Mutating a minibinder against PTS sugar transporter subunit IIA

The target was PTS sugar transporter subunit IIA from the Bacteroidota/Chlorobiota group.

Target sequence: MKITDILQPSAILLNTTFTKKEDALDAMIDALVSGGHITKADEARKAVFDREKIMSTGIGKGFALPHGKTNHITETVGAFMTLSEPLDFQALDQQPVTIIFMLIGRENTVGTHLRLLSRISRLMNKDSFRDSVSAAQTPEQVIALFAAEEEEMG

Starting binder: SKENKDLVEGSYEIDELAETLDDKDLVVFGMIFFPDLFDEKQKRPLTEKEQKIFEEGKKTILKKIKKNEKIYKKIKAYGEKFLGENKYFKLLFQ

Predicted complex (target, then binder):
């Protein structure tokens, strides 16, 4: 399963502005709900926020990878956000975040979930890729950037 | 700070490790590094079959991270800070 298989174009939110981490996460969840990808928003929200309470998913380099599992979705789905203003995410390097990828999977697809997290993190570890997605102006540009990188990964 | 840089690099190295593992070892990897995704296995003892799979996967994972001393130290630093309460993480370095 590729990142482009689960990244929802209607849940790609570019050049946003938020002052609170929770509001950014809610906006991403709302986009997945509005796009018809999540049927029980409260359950998805709980899964993501419960995971975030354990330890921030702001893993460094201005990037956060909030994630959760629930049985109240039909398939693994992803949302993507860039922020025009850096957001305090309590990240591991204590740097603010400008890029967020949210991943929500089913309880019984843990292997798929882990491989997607791994692929996303591998791409976000690349300075050039973070710069490219930060400059993207349309959801289609974001998808094309992920697709090109995933083709290189094989 | 240097500590923060090591934690960030450790986090990314852990995440990237998953793509190098087959499906059997990936389950063990998740038990060690992503306990929230394996909550059921955290709450009960492993079966005899699960224990054998865990021991084999643990050896494979440790061998991969020990290939590079800098990576090993960064993954260990991250894990000790954030996964120190996870019983399967503790077993990785024993």
């Amino acid at each position: 399963m590729k990142i482009t298989d689960i990244l929802q174009p209607s849940a790609i939110l570019l050049n946003t502005t938020f002052t609170k981490k929770e509001d950014a996460l809610d906006a991403m969840i709302d986009a997945l709900v509005s796009g018809g990808h999540i049927t029980k928003a409260d359950e998805a929200r709980k899964a993501v926020f419960d995971r975030e309470k354990i330890m921030s998913t702001g893993i460094g380099k201005g990037f956060a990878l909030p994630h959760g599992k629930t049985n109240h979705i039909t398939e693994t789905v992803g949302a993507f956000m860039t922020l025009s203003e850096p957001l305090d995410f309590q990240a591991l390097d204590q740097q603010p975040v400008t890029i967020i990828f949210m991943l929500i999977g089913r309880e019984n697809t843990v292997g798929t979930h882990l491989r997607l997290l791994s692929r996303i993190s591998r791409l976000m570890n690349k300075d050039s890729f973070r710069d490219s997605v930060s400059a993207a102006q349309t959801p289609e540009q974001v998808i094309a950037l992920f697709a090109a990188e995933e083709e290189e990964m094989g | 700070s240097k500590e923060n840089k090591d934690l960030v690099e450790g986090s990314y190295e852990i995440d990237e490790l998953a793509e190098t593992l087959d499906d059997k070892d990936l389950v063990v990897f998740g038990m060690i590094f992503f306990p929230d995704l394996f909550d059921e296995k955290q709450k009960r003892p492993l079966t005899e079959k699960e224990q054998k799979i865990f021991e084999e996967g643990k050896k494979t994972i440790l061998k991969k991270i020990k290939k590079n001393e800098k990576i090993y130290k960064k993954i260990k630093a991250y894990g000790e800070k954030f996964l120190g309460e996870n019983k399967y993480f503790k077993l990785l370095f024993q």

Every structure and binding effect described here was computed, not measured.

1. The first variant put isoleucine in place of the binder's Leu26, which touched target Gly111, Leu114 and Arg115 from helix 2, and valine in place of Phe82, which touched target Met55 and Leu92 from helix 5. Predicted affinity decreased relative to the starting design, which remained the baseline. Ile26 lost Arg115 and Val82 lost Leu92, so reduced reach at either site may have been responsible.

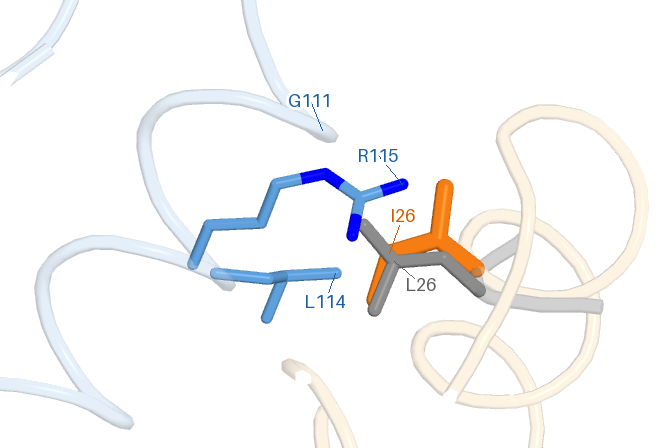
Isoleucine in place of Leu26, with the old side chain gray, the new one orange, and target Gly111, Leu114 and Arg115 blue. These views use one predicted model apiece and draw its polar contacts as dashes; the text follows the consensus of the predictions, so the two can differ.

2. Next came leucine in place of Phe34 and phenylalanine in place of Leu37, both in a binder loop. Phe34 had rested on target Leu114 and Leu117, and Leu37 on target Lys69, His113 and Leu114, with a backbone hydrogen bond to Lys69. The target was predicted to find this a far looser partner. The binder docked differently, with Phe37 over at target Arg122 and Asn125, suggesting that the loop's fit depended on shape as well as hydrophobicity.

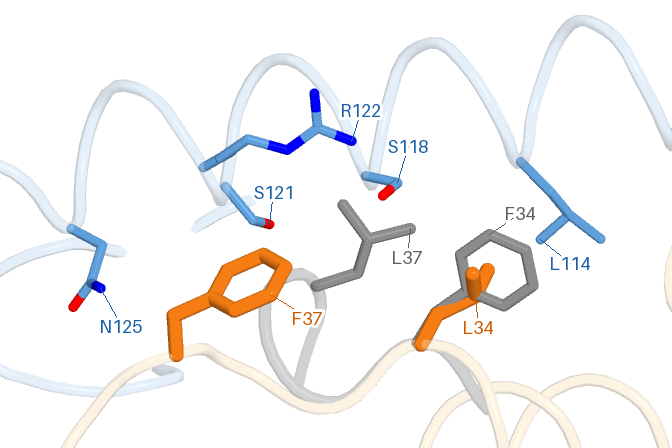
Phenylalanine in place of Leu37 and leucine in place of Phe34, with target Leu114, Arg122 and Asn125 and the baseline overlaid on the variant's pose.

3. Proline went in place of Glu19, a helix 1 residue that met target Ser118 and formed salt bridges with Arg119 and Arg122, and lysine in place of Asp36, the loop partner of target Arg51. In the model, this seemed to hurt binding. The pose changed, leaving Pro19 without a stable contact and Lys36 in a backbone hydrogen bond with target Ser121. Helix distortion and charge repulsion were both plausible causes.

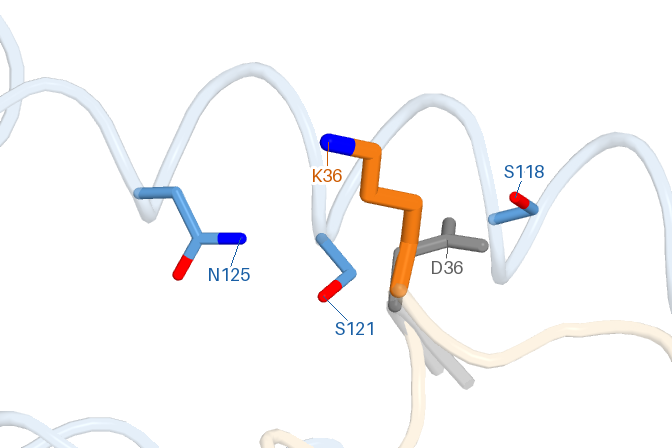
Lysine in place of Asp36 near target Ser118, Ser121 and Asn125, with the baseline overlaid on the variant's pose.

4. Tyrosine was tried in place of Phe38, a loop residue lying against target Val110 and Leu114. The modelled complex was likely tighter, and this variant became the baseline. Tyr38 touched the same two residues, so the contacts did not explain the gain.

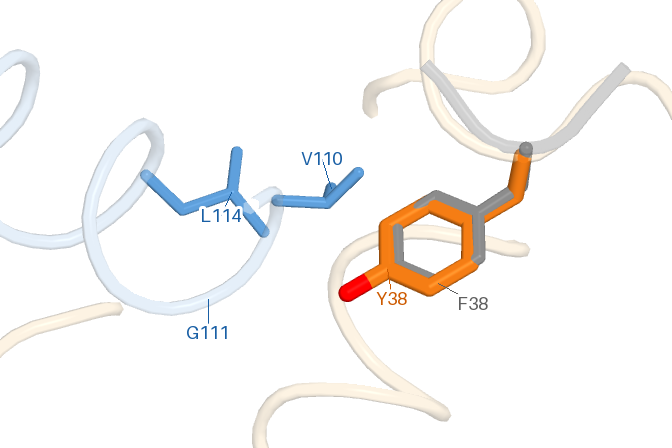
Tyrosine in place of Phe38 beside target Val110, Gly111 and Leu114.

5. Phenylalanine went in place of Tyr12, which touched target Ile59, Lys61, Ser121 and Asn125 from helix 1 and hydrogen-bonded to the Gly60 backbone. Computed affinity was roughly maintained, and the baseline kept tyrosine. The hydrogen bond disappeared, as did binder Leu37's bond to target Lys69, but the ring held all four neighbours and probably mattered more than the hydroxyl.

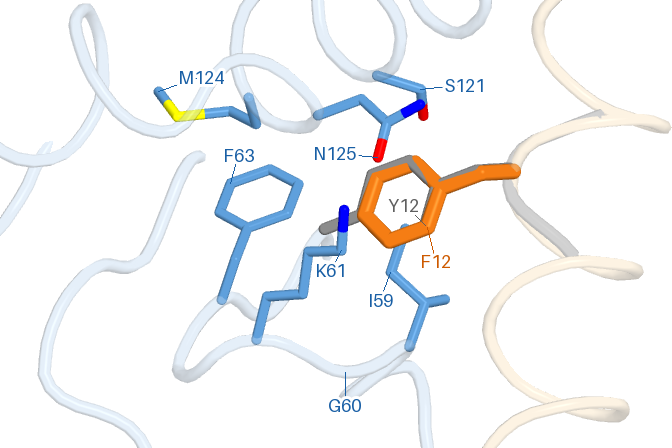
Phenylalanine in place of Tyr12 among target Ile59, Gly60, Lys61, Ser121 and Asn125.

6. This variant had tyrosine in place of Phe82, the ring against target Met55 and Leu92. The target was expected to find it an essentially unchanged partner, and it was not adopted. Both contacts persisted, with the hydroxyl apparently adding little.

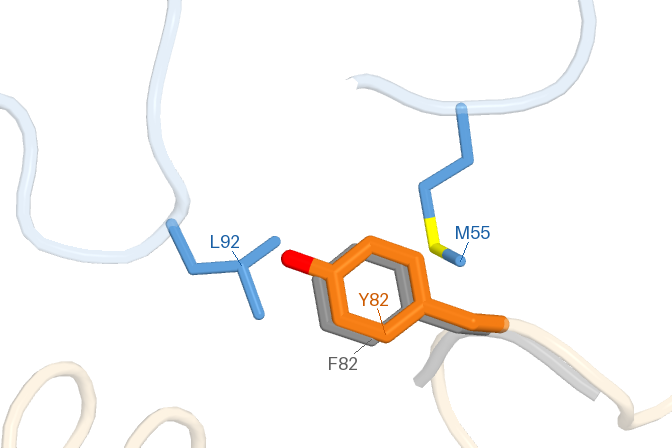
Tyrosine in place of Phe82 beside target Met55 and Leu92.

7. Proline was put in place of Leu26, which lay on target Gly111, Leu114 and Arg115. The mutation seemed to hurt predicted binding badly, and the binder could not be placed reliably. Proline probably disturbed helix 2 while also removing leucine's packing surface.

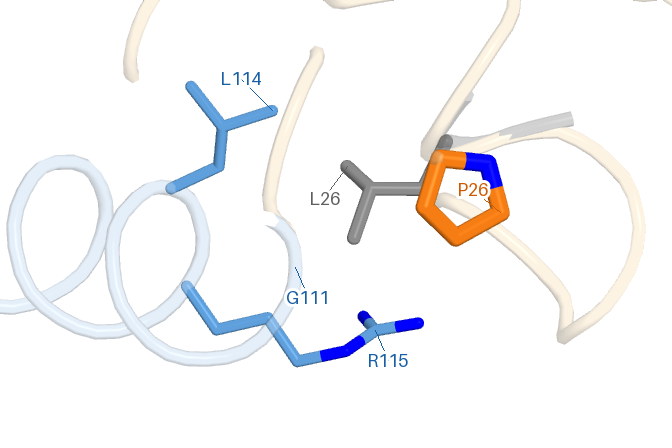
Proline in place of Leu26, overlaid on the baseline pose near target Gly111, Leu114 and Arg115.

8. Valine went in place of Glu19, the partner of target Ser118, Arg119 and Arg122. The complex was predicted to be far looser. Val19 touched Ser118 and Arg122 but lost Arg119 and all of glutamate's polar bonds, while binder Glu16 traded its hydrogen bond to target Asn125 for a salt bridge with Arg122. A short, beta-branched side chain may have offered too little packing in return.

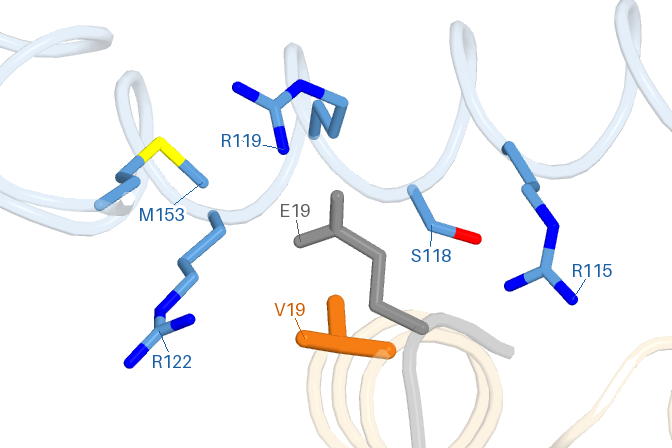
Valine in place of Glu19 near target Ser118, Arg119 and Arg122.

9. Alanine was tried in place of Leu37, which in this baseline sat among target Lys69, Val110, His113 and Leu114. Predicted affinity decreased sharply. Ala37 only grazed Lys69 and Val110, binder Asp36 lost its salt bridge to target Arg51, and binder Tyr38 came off Leu114. The leucine therefore appeared to anchor its loop.

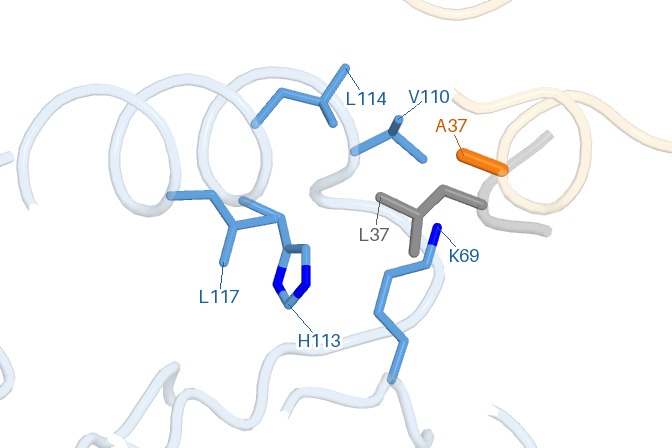
Alanine in place of Leu37 among target Lys69, Val110, His113 and Leu114.

10. Helix 1 received isoleucine in place of Val8, which touched target Gly60, Lys61, Leu92 and Asp93, and serine in place of Glu16, which touched target Arg122 and hydrogen-bonded to Asn125. The target was predicted to find this a looser partner. Ile8 retained only Gly60 and Asp93, and Ser16 only Arg122. Either a poorer fit against the target's loops or the missing hydrogen bond could have been the cause.

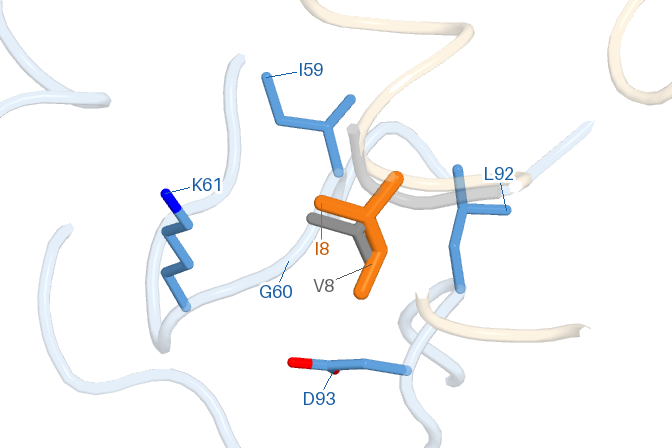
Isoleucine in place of Val8 near target Gly60, Lys61, Leu92 and Asp93.

11. Leucine went in place of Glu19, which still met target Ser118 and paired with Arg119 and Arg122. This seemed to help predicted binding and was carried forward. Leu19 lay against all three, and binder Glu16 formed a salt bridge with Arg122, as it had with valine. Leucine is longer than valine and better suited to a helix, and covering the nonpolar stems of both arginines may have outweighed the lost charge.

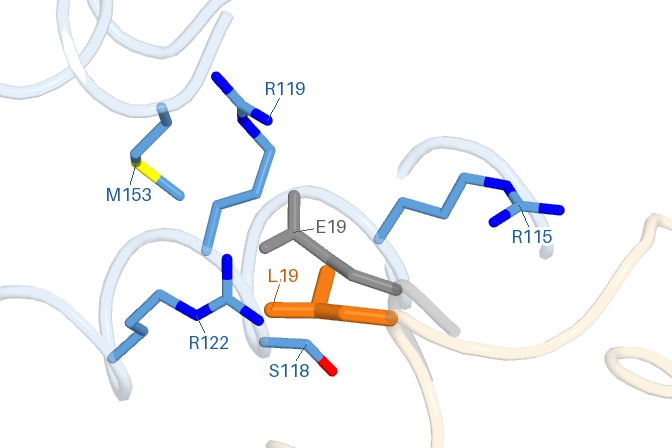
Leucine in place of Glu19 near target Ser118, Arg119 and Arg122.

12. This variant combined phenylalanine in place of Tyr12, the ring at target Ile59, Gly60, Lys61, Ser121 and Asn125, with leucine in place of Phe82, at target Met55 and Leu92. The modelled complex was likely tighter, and both mutations entered the baseline. Only the Gly60 hydrogen bond was lost, so the contacts left the gain unexplained. Phe12 alone had been neutral on an earlier baseline, which pointed tentatively to Leu82 or the combination.

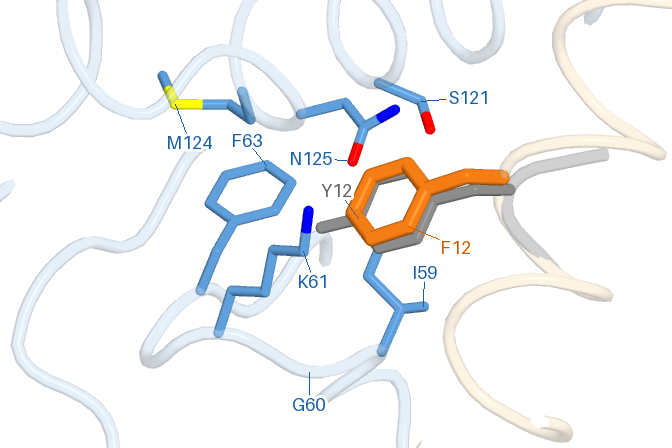
Phenylalanine in place of Tyr12 among target Ile59, Gly60, Lys61, Ser121 and Asn125.

13. Histidine went in place of Phe12, which touched target Ile59, Lys61, Ser121 and Asn125, and serine in place of Glu16, now paired with target Arg122. Computed affinity fell steeply. The binder adopted another pose, where neither new residue held a lasting contact. A more polar ring, the lost salt bridge, or both may have unseated helix 1.

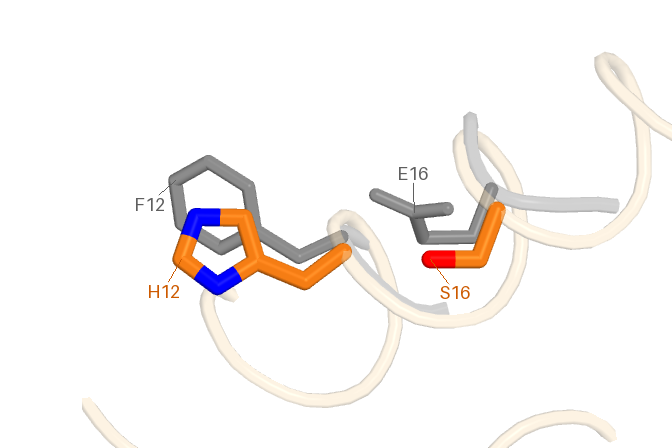
Histidine in place of Phe12 and serine in place of Glu16, with the baseline overlaid on the variant's pose.

14. Next were glycine in place of Asn4, which touched target Asp93 from helix 1, and proline in place of Asp23, which formed a salt bridge with target Arg115 from helix 2. The target was expected to find this a much looser partner. In a shifted pose, Gly4 had no regular contact, Pro23 merely brushed target Ile54, and binder Leu21 and Leu26 both let go of Arg115. Losing the grip on that arginine was a plausible cause, though neither mutation was tested alone.

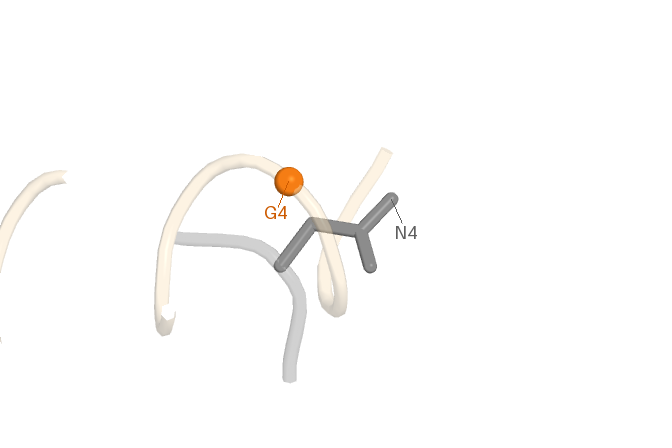
Glycine in place of Asn4, with the baseline overlaid on the variant's pose.

15. Lysine was put in place of Val8, then against target Gly60, Leu92 and Asp93, and aspartate in place of Phe29, which reached target Leu114 from helix 2. The pair seemed to hurt predicted binding severely, and no trustworthy docking emerged. Both mutations put charges at nonpolar contacts, where shedding water was probably costly.

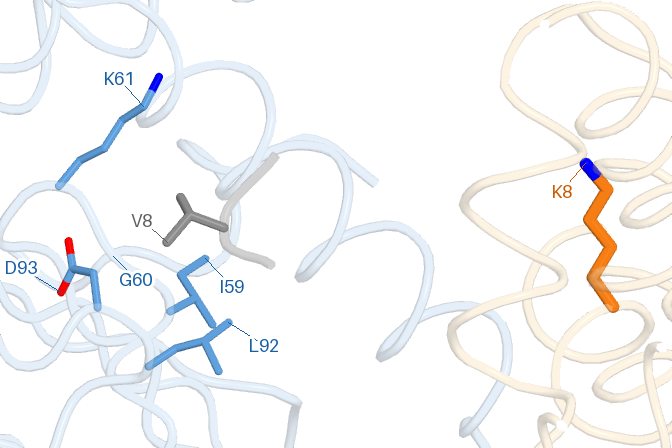
Lysine in place of Val8, overlaid on the baseline pose near target Gly60, Leu92 and Asp93.

16. Helix 1 received phenylalanine in place of Ser11, which scarcely reached target Ile59 and Leu92, and histidine in place of Asp15, which touched target Ser118 and hydrogen-bonded to Ser121. The complex was predicted to be tighter, and the variant became the baseline. Phe11 settled on Ile59, while His15 met target Leu117, Ser118 and Ser121 and hydrogen-bonded to Ser118. One or both rings probably filled spare room, enough to offset binder Asp36 leaving target Arg51 for Ile54.

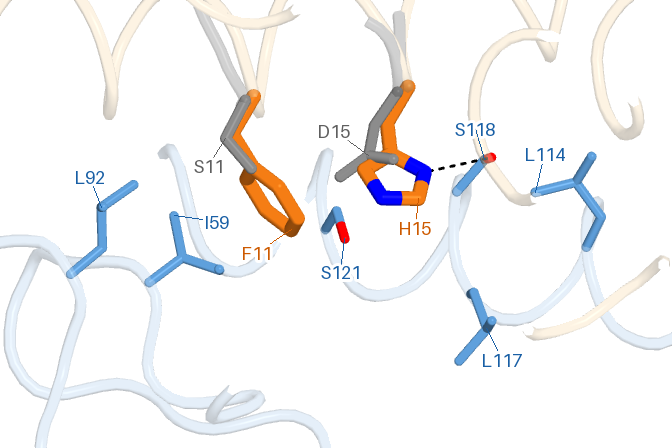
Histidine in place of Asp15 and phenylalanine in place of Ser11 near target Ile59, Leu117, Ser118 and Ser121.

17. Proline went in place of Leu19, which covered target Ser118, Arg119 and Arg122, and glycine in place of Leu82, which covered target Met55 and Leu92. Predicted affinity decreased. Pro19 kept only Arg122, and Gly82 just skimmed target Ile54 and Met55. Lost packing and weakened helices likely contributed, although the contacts did not explain why both Pro19 variants suffered less than Val19.

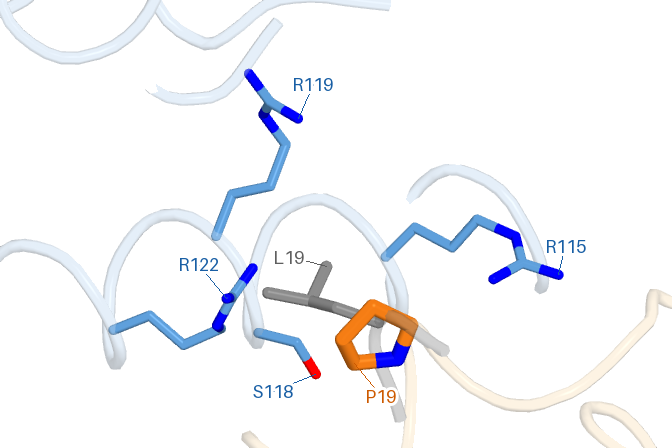
Proline in place of Leu19 near target Ser118, Arg119 and Arg122.

18. This variant had lysine in place of Asn4, beside target Asp93, and serine in place of Asp39, a helix 3 residue paired with target Lys69 but close to the like-charged Glu107. The target was predicted to find it much the same partner, and the baseline stood. Lys4 touched target Asp93 and Gln94, while Ser39 made no consistent contact. Removing an attraction and a repulsion together may have cancelled out.

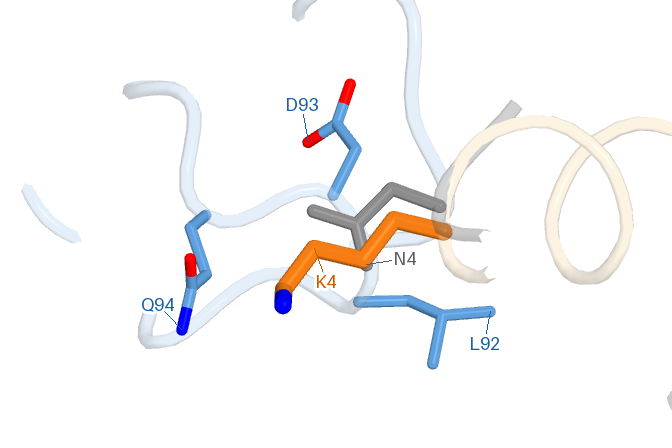
Lysine in place of Asn4 near target Leu92, Asp93 and Gln94.

The best design was variant 16, which carried Phe11, Phe12, His15, Leu19, Tyr38 and Leu82 and was predicted to bind far better than the start.

Final binder: SKENKDLVEGFFEIHELALTLDDKDLVVFGMIFFPDLYDEKQKRPLTEKEQKIFEEGKKTILKKIKKNEKIYKKIKAYGEKLLGENKYFKLLFQ

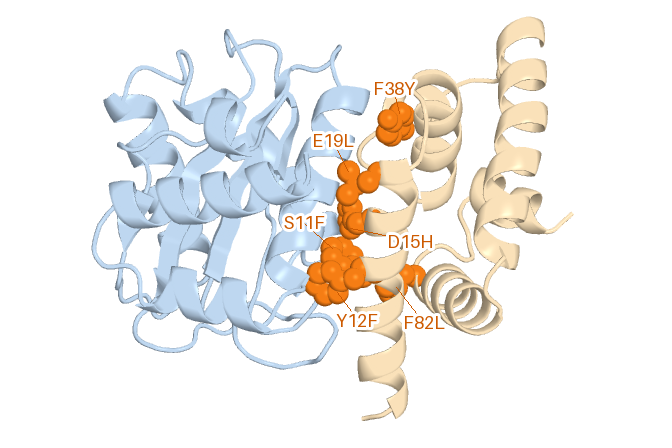
The final complex, with the target pale blue, the binder pale orange and side chains that differ from the start as orange spheres.

Along binder helix 1, the predictions favored broad packing: valine at 8 against target Gly60, phenylalanine or tyrosine at 12, Phe11 and His15 as a pair, and leucine at 19 across target Arg119 and Arg122, with binder Glu16 supplying a salt bridge. Around target Leu114 they favored the binder's Leu26, Phe34, Tyr38 and especially Leu37, with binder Asp23 holding target Arg115 nearby. Position 82 did best with leucine against target Met55 and Leu92, though aromatic rings also fitted.

The predictions disfavored valine at 19, alanine at 37 and proline in the interface helices. On the weaker evidence of paired mutations, they also argued against charges at 8 and 29, serine at 16, small residues at 82, and swapping the side chains at 34 and 37.